Target, a gammaproteobacterial SseB C-terminal domain-containing protein: MNDVQLLLSAQRAMLFNISPKFRMISIDVDRAGVLQVLVIISSEVDEEEKDLMYSFAGEIEGDYSEILSTNVEFLVNCDDINLIPRLPKIVFSLYQ

Starting binder, a nanobody: QVQLQESGGGLVAAGGSLRLSCAASGNIPSNYPMGWYRQAPGKERELVASILVAGVTYYADSVKGRFTISRDNAKNTVYLAMASLKPEDTAVYYCAAGKSTTLTQGNGSEDEYGYWGQGTQVTVSS

Structure prediction before any mutation:
Amino acid sequence: MNDVQLLLSAQRAMLFNISPKFRMISIDVDRAGVLQVLVIISSEVDEEEKDLMYSFAGEIEGDYSEILSTNVEFLVNCDDINLIPRLPKIVFSLYQ
Amino acid sequence: QVQLQESGGGLVAAGGSLRLSCAASGNIPSNYPMGWYRQAPGKERELVASILVAGVTYYADSVKGRFTISRDNAKNTVYLAMASLKPEDTAVYYCAAGKSTTLTQGNGSEDEYGYWGQGTQVTVSS
């Protein structure tokens, strides 16, 4: 898959999978074929909210055989949006 | 039975370098955050650095610019490269692994780590 295909898959996978606590979602597919998902959150999320991002990752994984597994990590960070950590491809961000 | 095994500690002169390693057993999930804590005699244990599986890092202010955390996810191993060591860095260094995929407020709290090594002594002579 190329970057355009990956980003379009991610756009579809976000539908109905965004919690109000999600400040930024960024992704990368590493050399081992793992879809890495970093979710910056404004406060601690419950298991239902985590399941939104597990579903997001699973929807992308299902589109491309090159993706062998997924990894989803959550980081509580309320800093200025321009200062928070991110993976190479930002697919979602709040204004602030 | 040891689930986290630290190595690489020892005695070093001020200004010197050390590299700590911590190998996690197969029973510790390889997709959880990992970190290094340290405890000097008579002091509370403090976070030094943490790293997510995706490679995002956090450092205590006292070690920024001198210490580097890294991980090898295939080996489930975390490293701490320590440079420009000071006598104040003298402590027992503990490897820790998270209880889940989530850390809060910077690099998380001690309660978010569920697995701990036995520690390795680092002594920096003046």

The site centres on the target strand from Asn71 to Val76. With residues numbered sequentially along each chain, the binder's CDR3 pairs backbone to backbone with target Phe74 and Val76, while its CDR2 lies against target Gln36, Asn71, Glu73, Pro85 and Leu87. Every structure and binding effect here comes from assessing predicted complexes, not from measurement. Each variant is built on the running best, initially the starting binder, and its substitutions are kept only if it does better.

What does V56Y do in CDR2? It underperforms the starting binder in silico. Binder Val56 rests on target Pro85, whereas the tyrosine variant cannot be placed reliably. The ring may be too bulky for that spot.

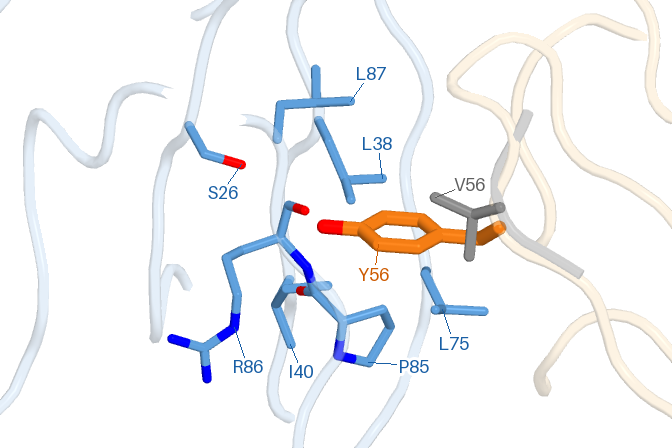
V56Y, overlaid on the earlier pose near target Leu38, Pro85 and Leu87, with the old side chain gray, the new one orange and target residues blue. In every panel, a dashed line is a polar contact in that particular model; the text goes by what most predictions agree on, which may be fewer bonds.

How does A54L+T101K+T102Q fare? This variant underperforms in silico. Beforehand, binder Ala54 touches target Gln36 and Leu87, while binder Thr101 and Thr102 meet target Phe74 through backbone and packing respectively. All three side chains grow and the predicted pose becomes uncertain, but no single substitution can be blamed.

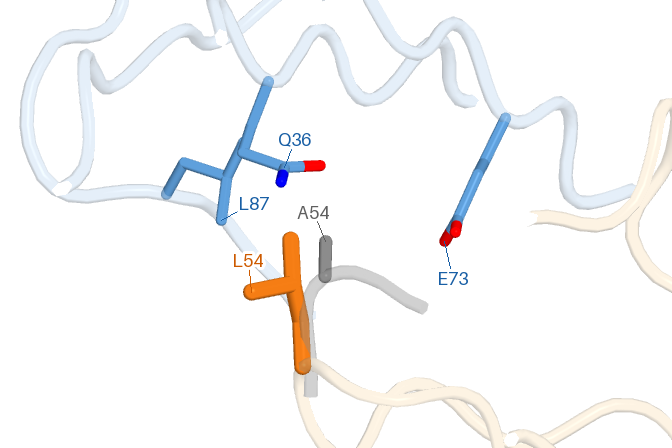
A54L beside target Gln36, Glu73 and Leu87.

What comes of A54S+Y58F+Q105Y? It outperforms the starting binder in silico by a wide margin and becomes the running best. Binder Gln105 only grazed target Val76; Tyr105 forms a backbone hydrogen bond with it and lies against target Leu75, Asn77 and Pro85. Binder Ser54 trades packing on target Gln36 and Leu87 for an extra hydrogen bond to Glu73, and binder Val53 stops packing against that glutamate. Binder position 58 has no steady contact either way. The tyrosine's broad contact is a plausible source of the gain, though it is not tested alone.

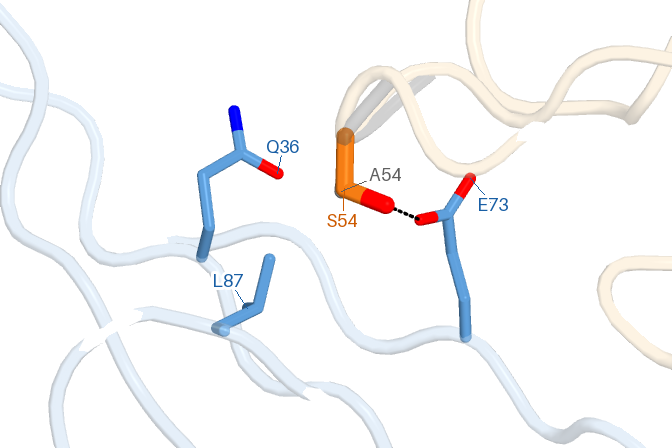
A54S beside target Gln36, Glu73 and Leu87.

Where does N31H+T101Y+T104L land? In silico, it greatly underperforms the running best. Binder Asn31 in CDR1 had only skimmed target Asn71 and Glu73, but Thr101 bonded to the backbone of target Phe74 and Thr104 sat against target Val76. No dependable pose remains, and the three effects cannot be separated here.

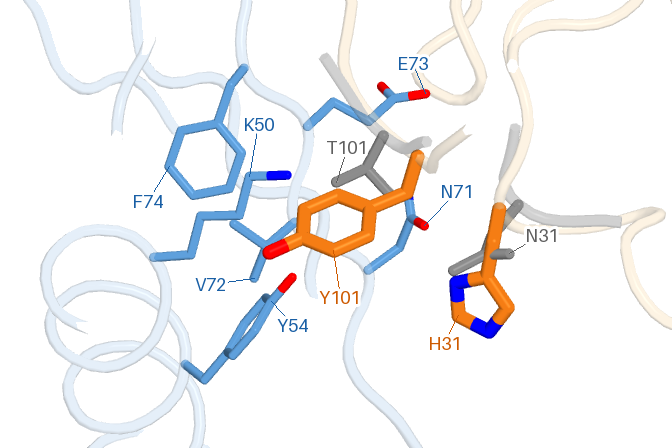
T101Y and N31H, overlaid on the earlier pose near target Tyr54, Asn71, Glu73 and Phe74.

What happens with T102G? The variant underperforms heavily in silico. Binder Thr102 hydrogen-bonds to target Lys50 and leans on Phe74. Glycine offers neither a hydroxyl nor a packing surface and may loosen the loop, which could explain why the model finds no clear placement.

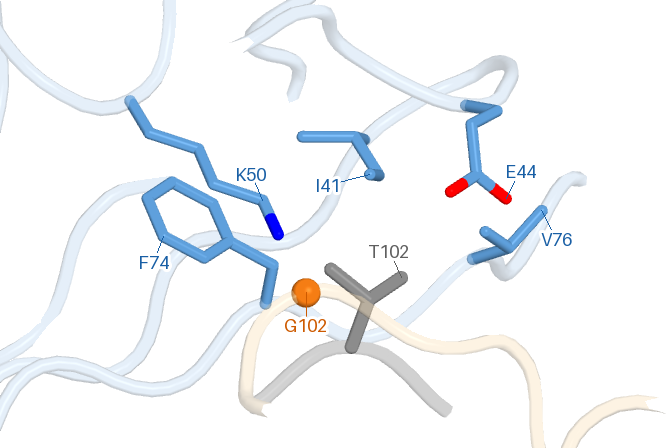
T102G, overlaid on the earlier pose near target Lys50 and Phe74.

What is the effect of T104S? It strongly underperforms in silico. Without threonine's methyl group, binder position 104 only brushes target Val76, and binder Thr101 loses its backbone bond to target Phe74. Binder Phe58 gains contact with target Leu75 and Pro85, apparently too little to compensate. The methyl may help keep CDR3 seated along the strand.

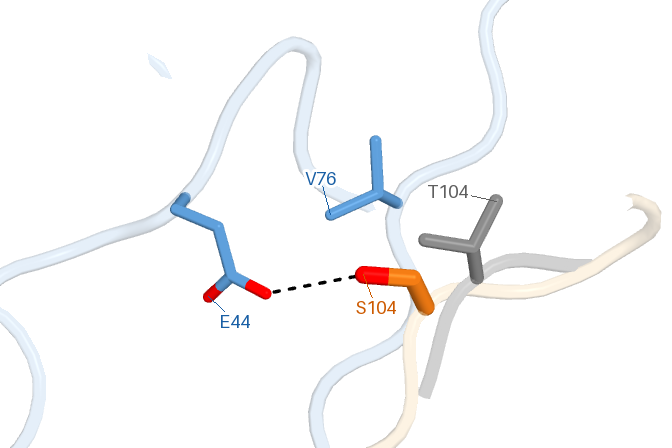
T104S beside target Glu44 and Val76.

And T104L at the same position? This substitution underperforms by a large margin in silico. Binder Thr104's packing against target Val76 gives way to an unresolved binding mode. Since both a smaller and a larger residue fare poorly, the position seems to need threonine's compact, branched shape.

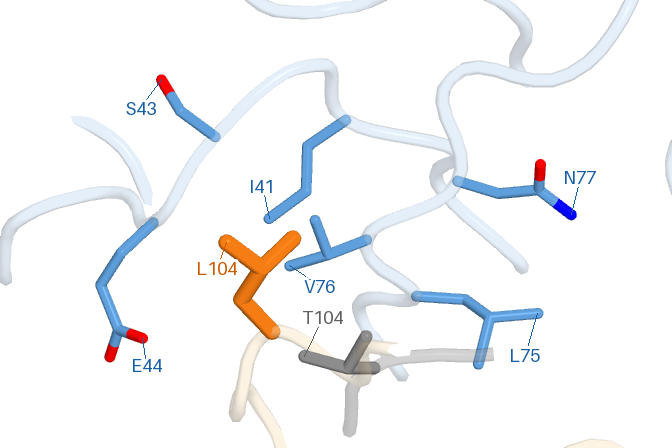
T104L, overlaid on the earlier pose near target Ile41, Glu44 and Val76.

How does the binder respond to L52H? It underperforms sharply in silico. Binder Leu52 lies against target Glu73, and with histidine the complex is no longer modelled convincingly. Although histidine could in principle bond to a glutamate, its flat, polar ring may fit less well than leucine.

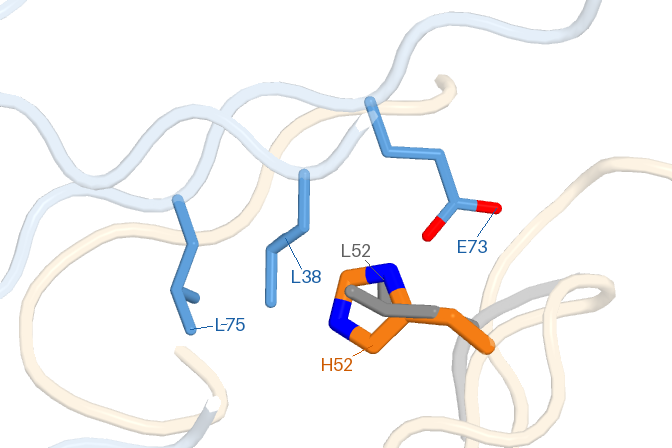
L52H beside target Leu38, Glu73 and Leu75.

What follows from T104V+Y105P+E112L? The variant severely underperforms in silico. Binder Thr104 and Tyr105 had covered target Leu75 through Asn77 and Pro85, while binder Glu112 had no steady partner. The pose is now uncertain. Valine keeps threonine's shape, but its own effect cannot be read from this combination.

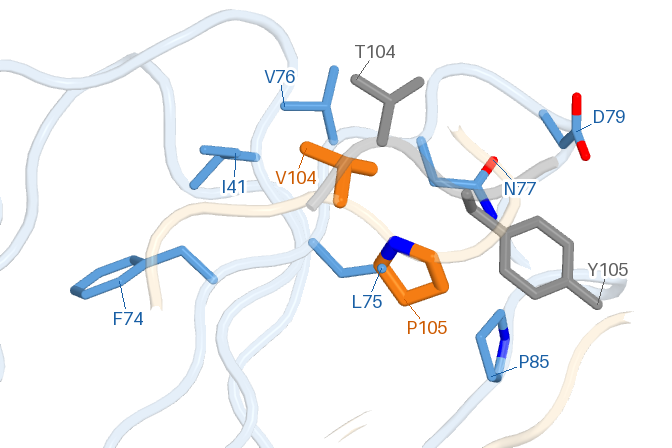
Y105P and T104V, overlaid on the earlier pose near target Leu75, Val76, Asn77 and Pro85.

What does T101Y do alone? In silico it underperforms drastically, so it would suffice to account for the result of N31H+T101Y+T104L, as would T104L. Binder Thr101 pairs with the backbone of target Phe74, but the tyrosine variant has no trustworthy pose. A large ring may crowd the space between the target's strand and helix.

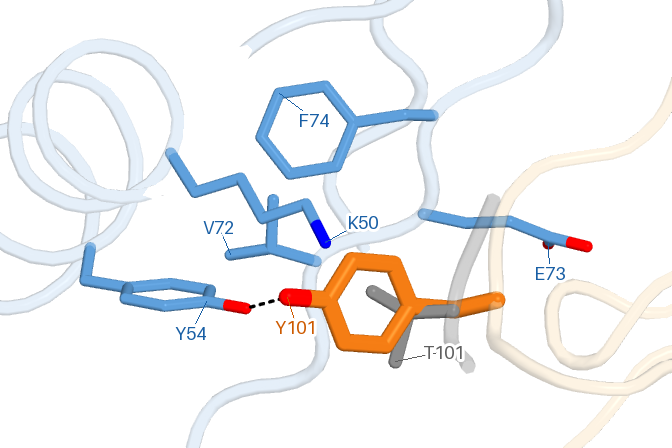
T101Y beside target Lys50, Tyr54 and Phe74.

How does N31K+L52I+Y105P compare? It underperforms the running best by far in silico. The substitutions alter binder Asn31's faint contacts, Leu52's packing on target Glu73 and Tyr105's hold around target Val76. With no settled pose, their individual shares are unknown.

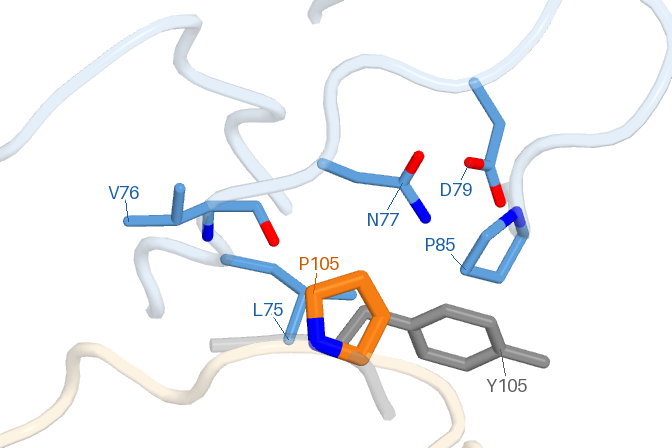
Y105P beside target Leu75, Val76, Asn77 and Pro85.

What about N31R+V53K+V56I? This combination greatly underperforms in silico. Besides changing binder Asn31, it replaces Val53, which touches target Asn71 and bonds through its backbone to Glu73, and Val56, which meets target Pro85. Positive charges near a glutamate might seem attractive, yet no credible pose emerges, and the old contacts do not identify the cause.

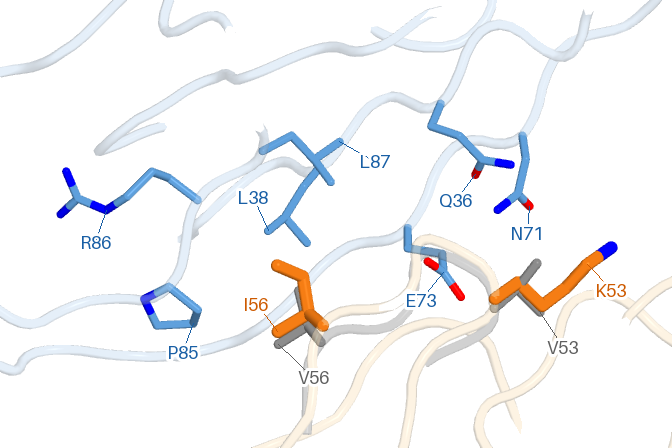
V56I and V53K beside target Asn71, Glu73 and Pro85.

What does Y105P do by itself? It underperforms heavily in silico, enough to account for both combinations that contain it. Proline removes the ring that binder Tyr105 laid against target Leu75, Asn77 and Pro85. It also lacks a backbone NH and restricts the chain, which probably disrupts pairing with target Val76. The binder cannot be positioned with confidence.

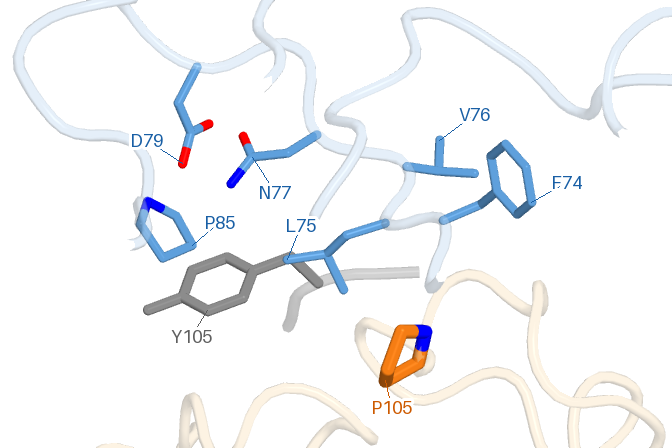
Y105P, overlaid on the earlier pose near target Leu75, Val76, Asn77 and Pro85.

How does T101N turn out? It outperforms in silico and takes over as the running best. Binder Asn101 keeps threonine's backbone bond to target Phe74, now packs against that residue too, and adds hydrogen bonds to target Lys50, Tyr54 and the backbone of Val72. Its small amide can both donate and accept, and appears to link helix and strand where tyrosine may be too large.

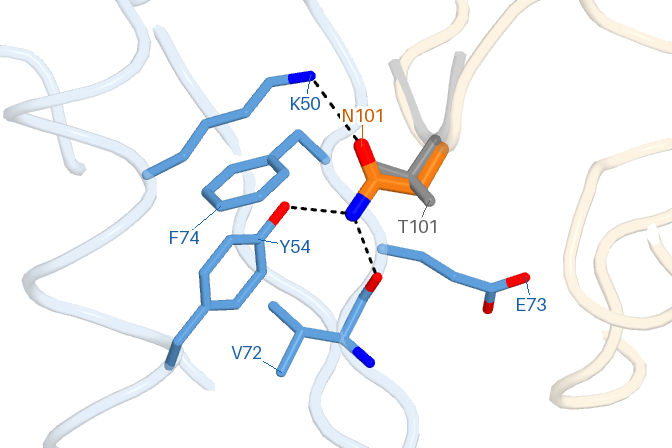
T101N beside target Lys50, Tyr54, Val72 and Phe74.

What does T102K bring? The variant underperforms the new running best steeply in silico. Binder Thr102 bonded to target Lys50 and rested on Phe74; with lysine, the placement is unreliable. Like glycine, lysine gives up the short, hydroxyl-bearing side chain, and it may also repel target Lys50.

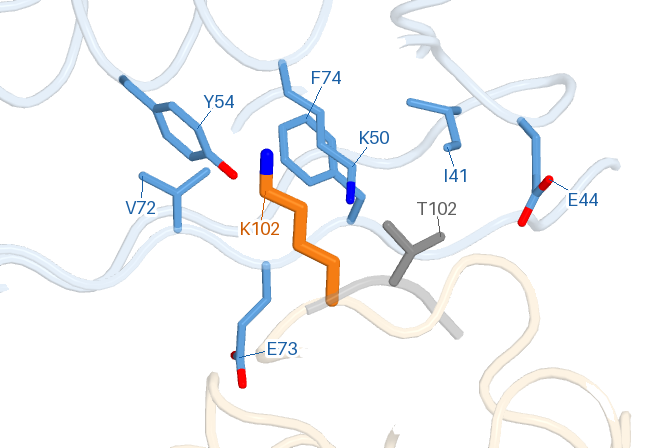
T102K, overlaid on the earlier pose near target Glu44, Lys50 and Phe74.

What is the result of S54A? This return to the starting residue outperforms in silico and becomes the running best. In the Asn101 background, both serine and alanine at binder position 54 touch target Gln36 and Leu87 and bond through the backbone to Glu73. Alanine gives up serine's extra bond to Glu73, while binder Val53 regains its packing there. A snug nonpolar fit seems worth more than that hydrogen bond.

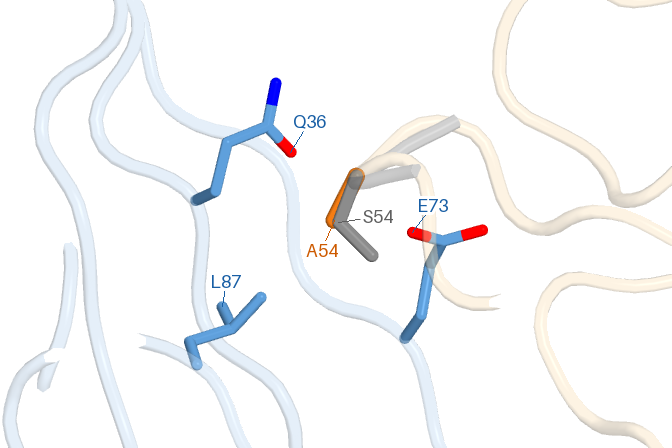
S54A beside target Gln36, Glu73 and Leu87.

How does T104S fare in this background? It underperforms in silico, though less steeply than before. Binder Ser104 only grazes target Leu75 and Val76, and binder Tyr105 loses contact with target Pro85, while binder Phe58 picks up target Leu75. Again, removing the methyl seems to unsettle nearby CDR3 contacts.

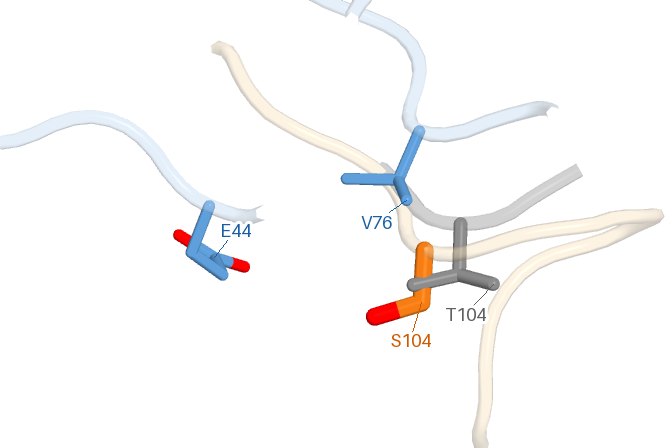
T104S beside target Glu44 and Val76.

The best design overall carries Y58F+T101N+Q105Y. It far outperforms the starting binder in silico, with a confidently predicted interface.

Its sequence: QVQLQESGGGLVAAGGSLRLSCAASGNIPSNYPMGWYRQAPGKERELVASILVAGVTFYADSVKGRFTISRDNAKNTVYLAMASLKPEDTAVYYCAAGKSNTLTYGNGSEDEYGYWGQGTQVTVSS

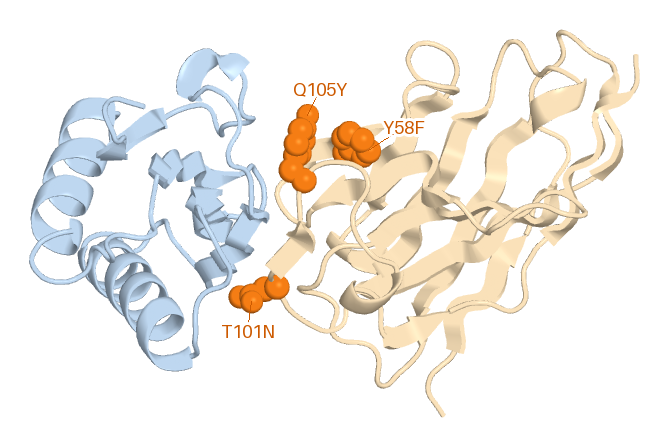
The whole final complex, with the target pale blue, the binder pale orange and side chains that differ from the start as orange spheres.

What does this target want from a binder? The predictions favor a CDR3 that pairs with the backbone of target Phe74 and Val76 through binder positions 101, 103 and 105. On the binder, they favor asparagine at 101 to reach target Lys50 and Tyr54, threonine at 102 for target Lys50 and Phe74, threonine at 104 against target Val76, and tyrosine at 105 across target Leu75, Asn77 and Pro85. In CDR2, the preferred set is aliphatic: Leu52, Val53 and Ala54 around target Glu73, and Val56 on target Pro85. Binder Phe58 is carried along without evidence of its own benefit.

The predictions argue against tyrosine at binder positions 56 and 101, histidine at 52, glycine or lysine at 102, serine or leucine at 104, and proline at 105. They also prefer alanine to serine at 54, a reminder that an extra hydrogen bond need not improve predicted binding.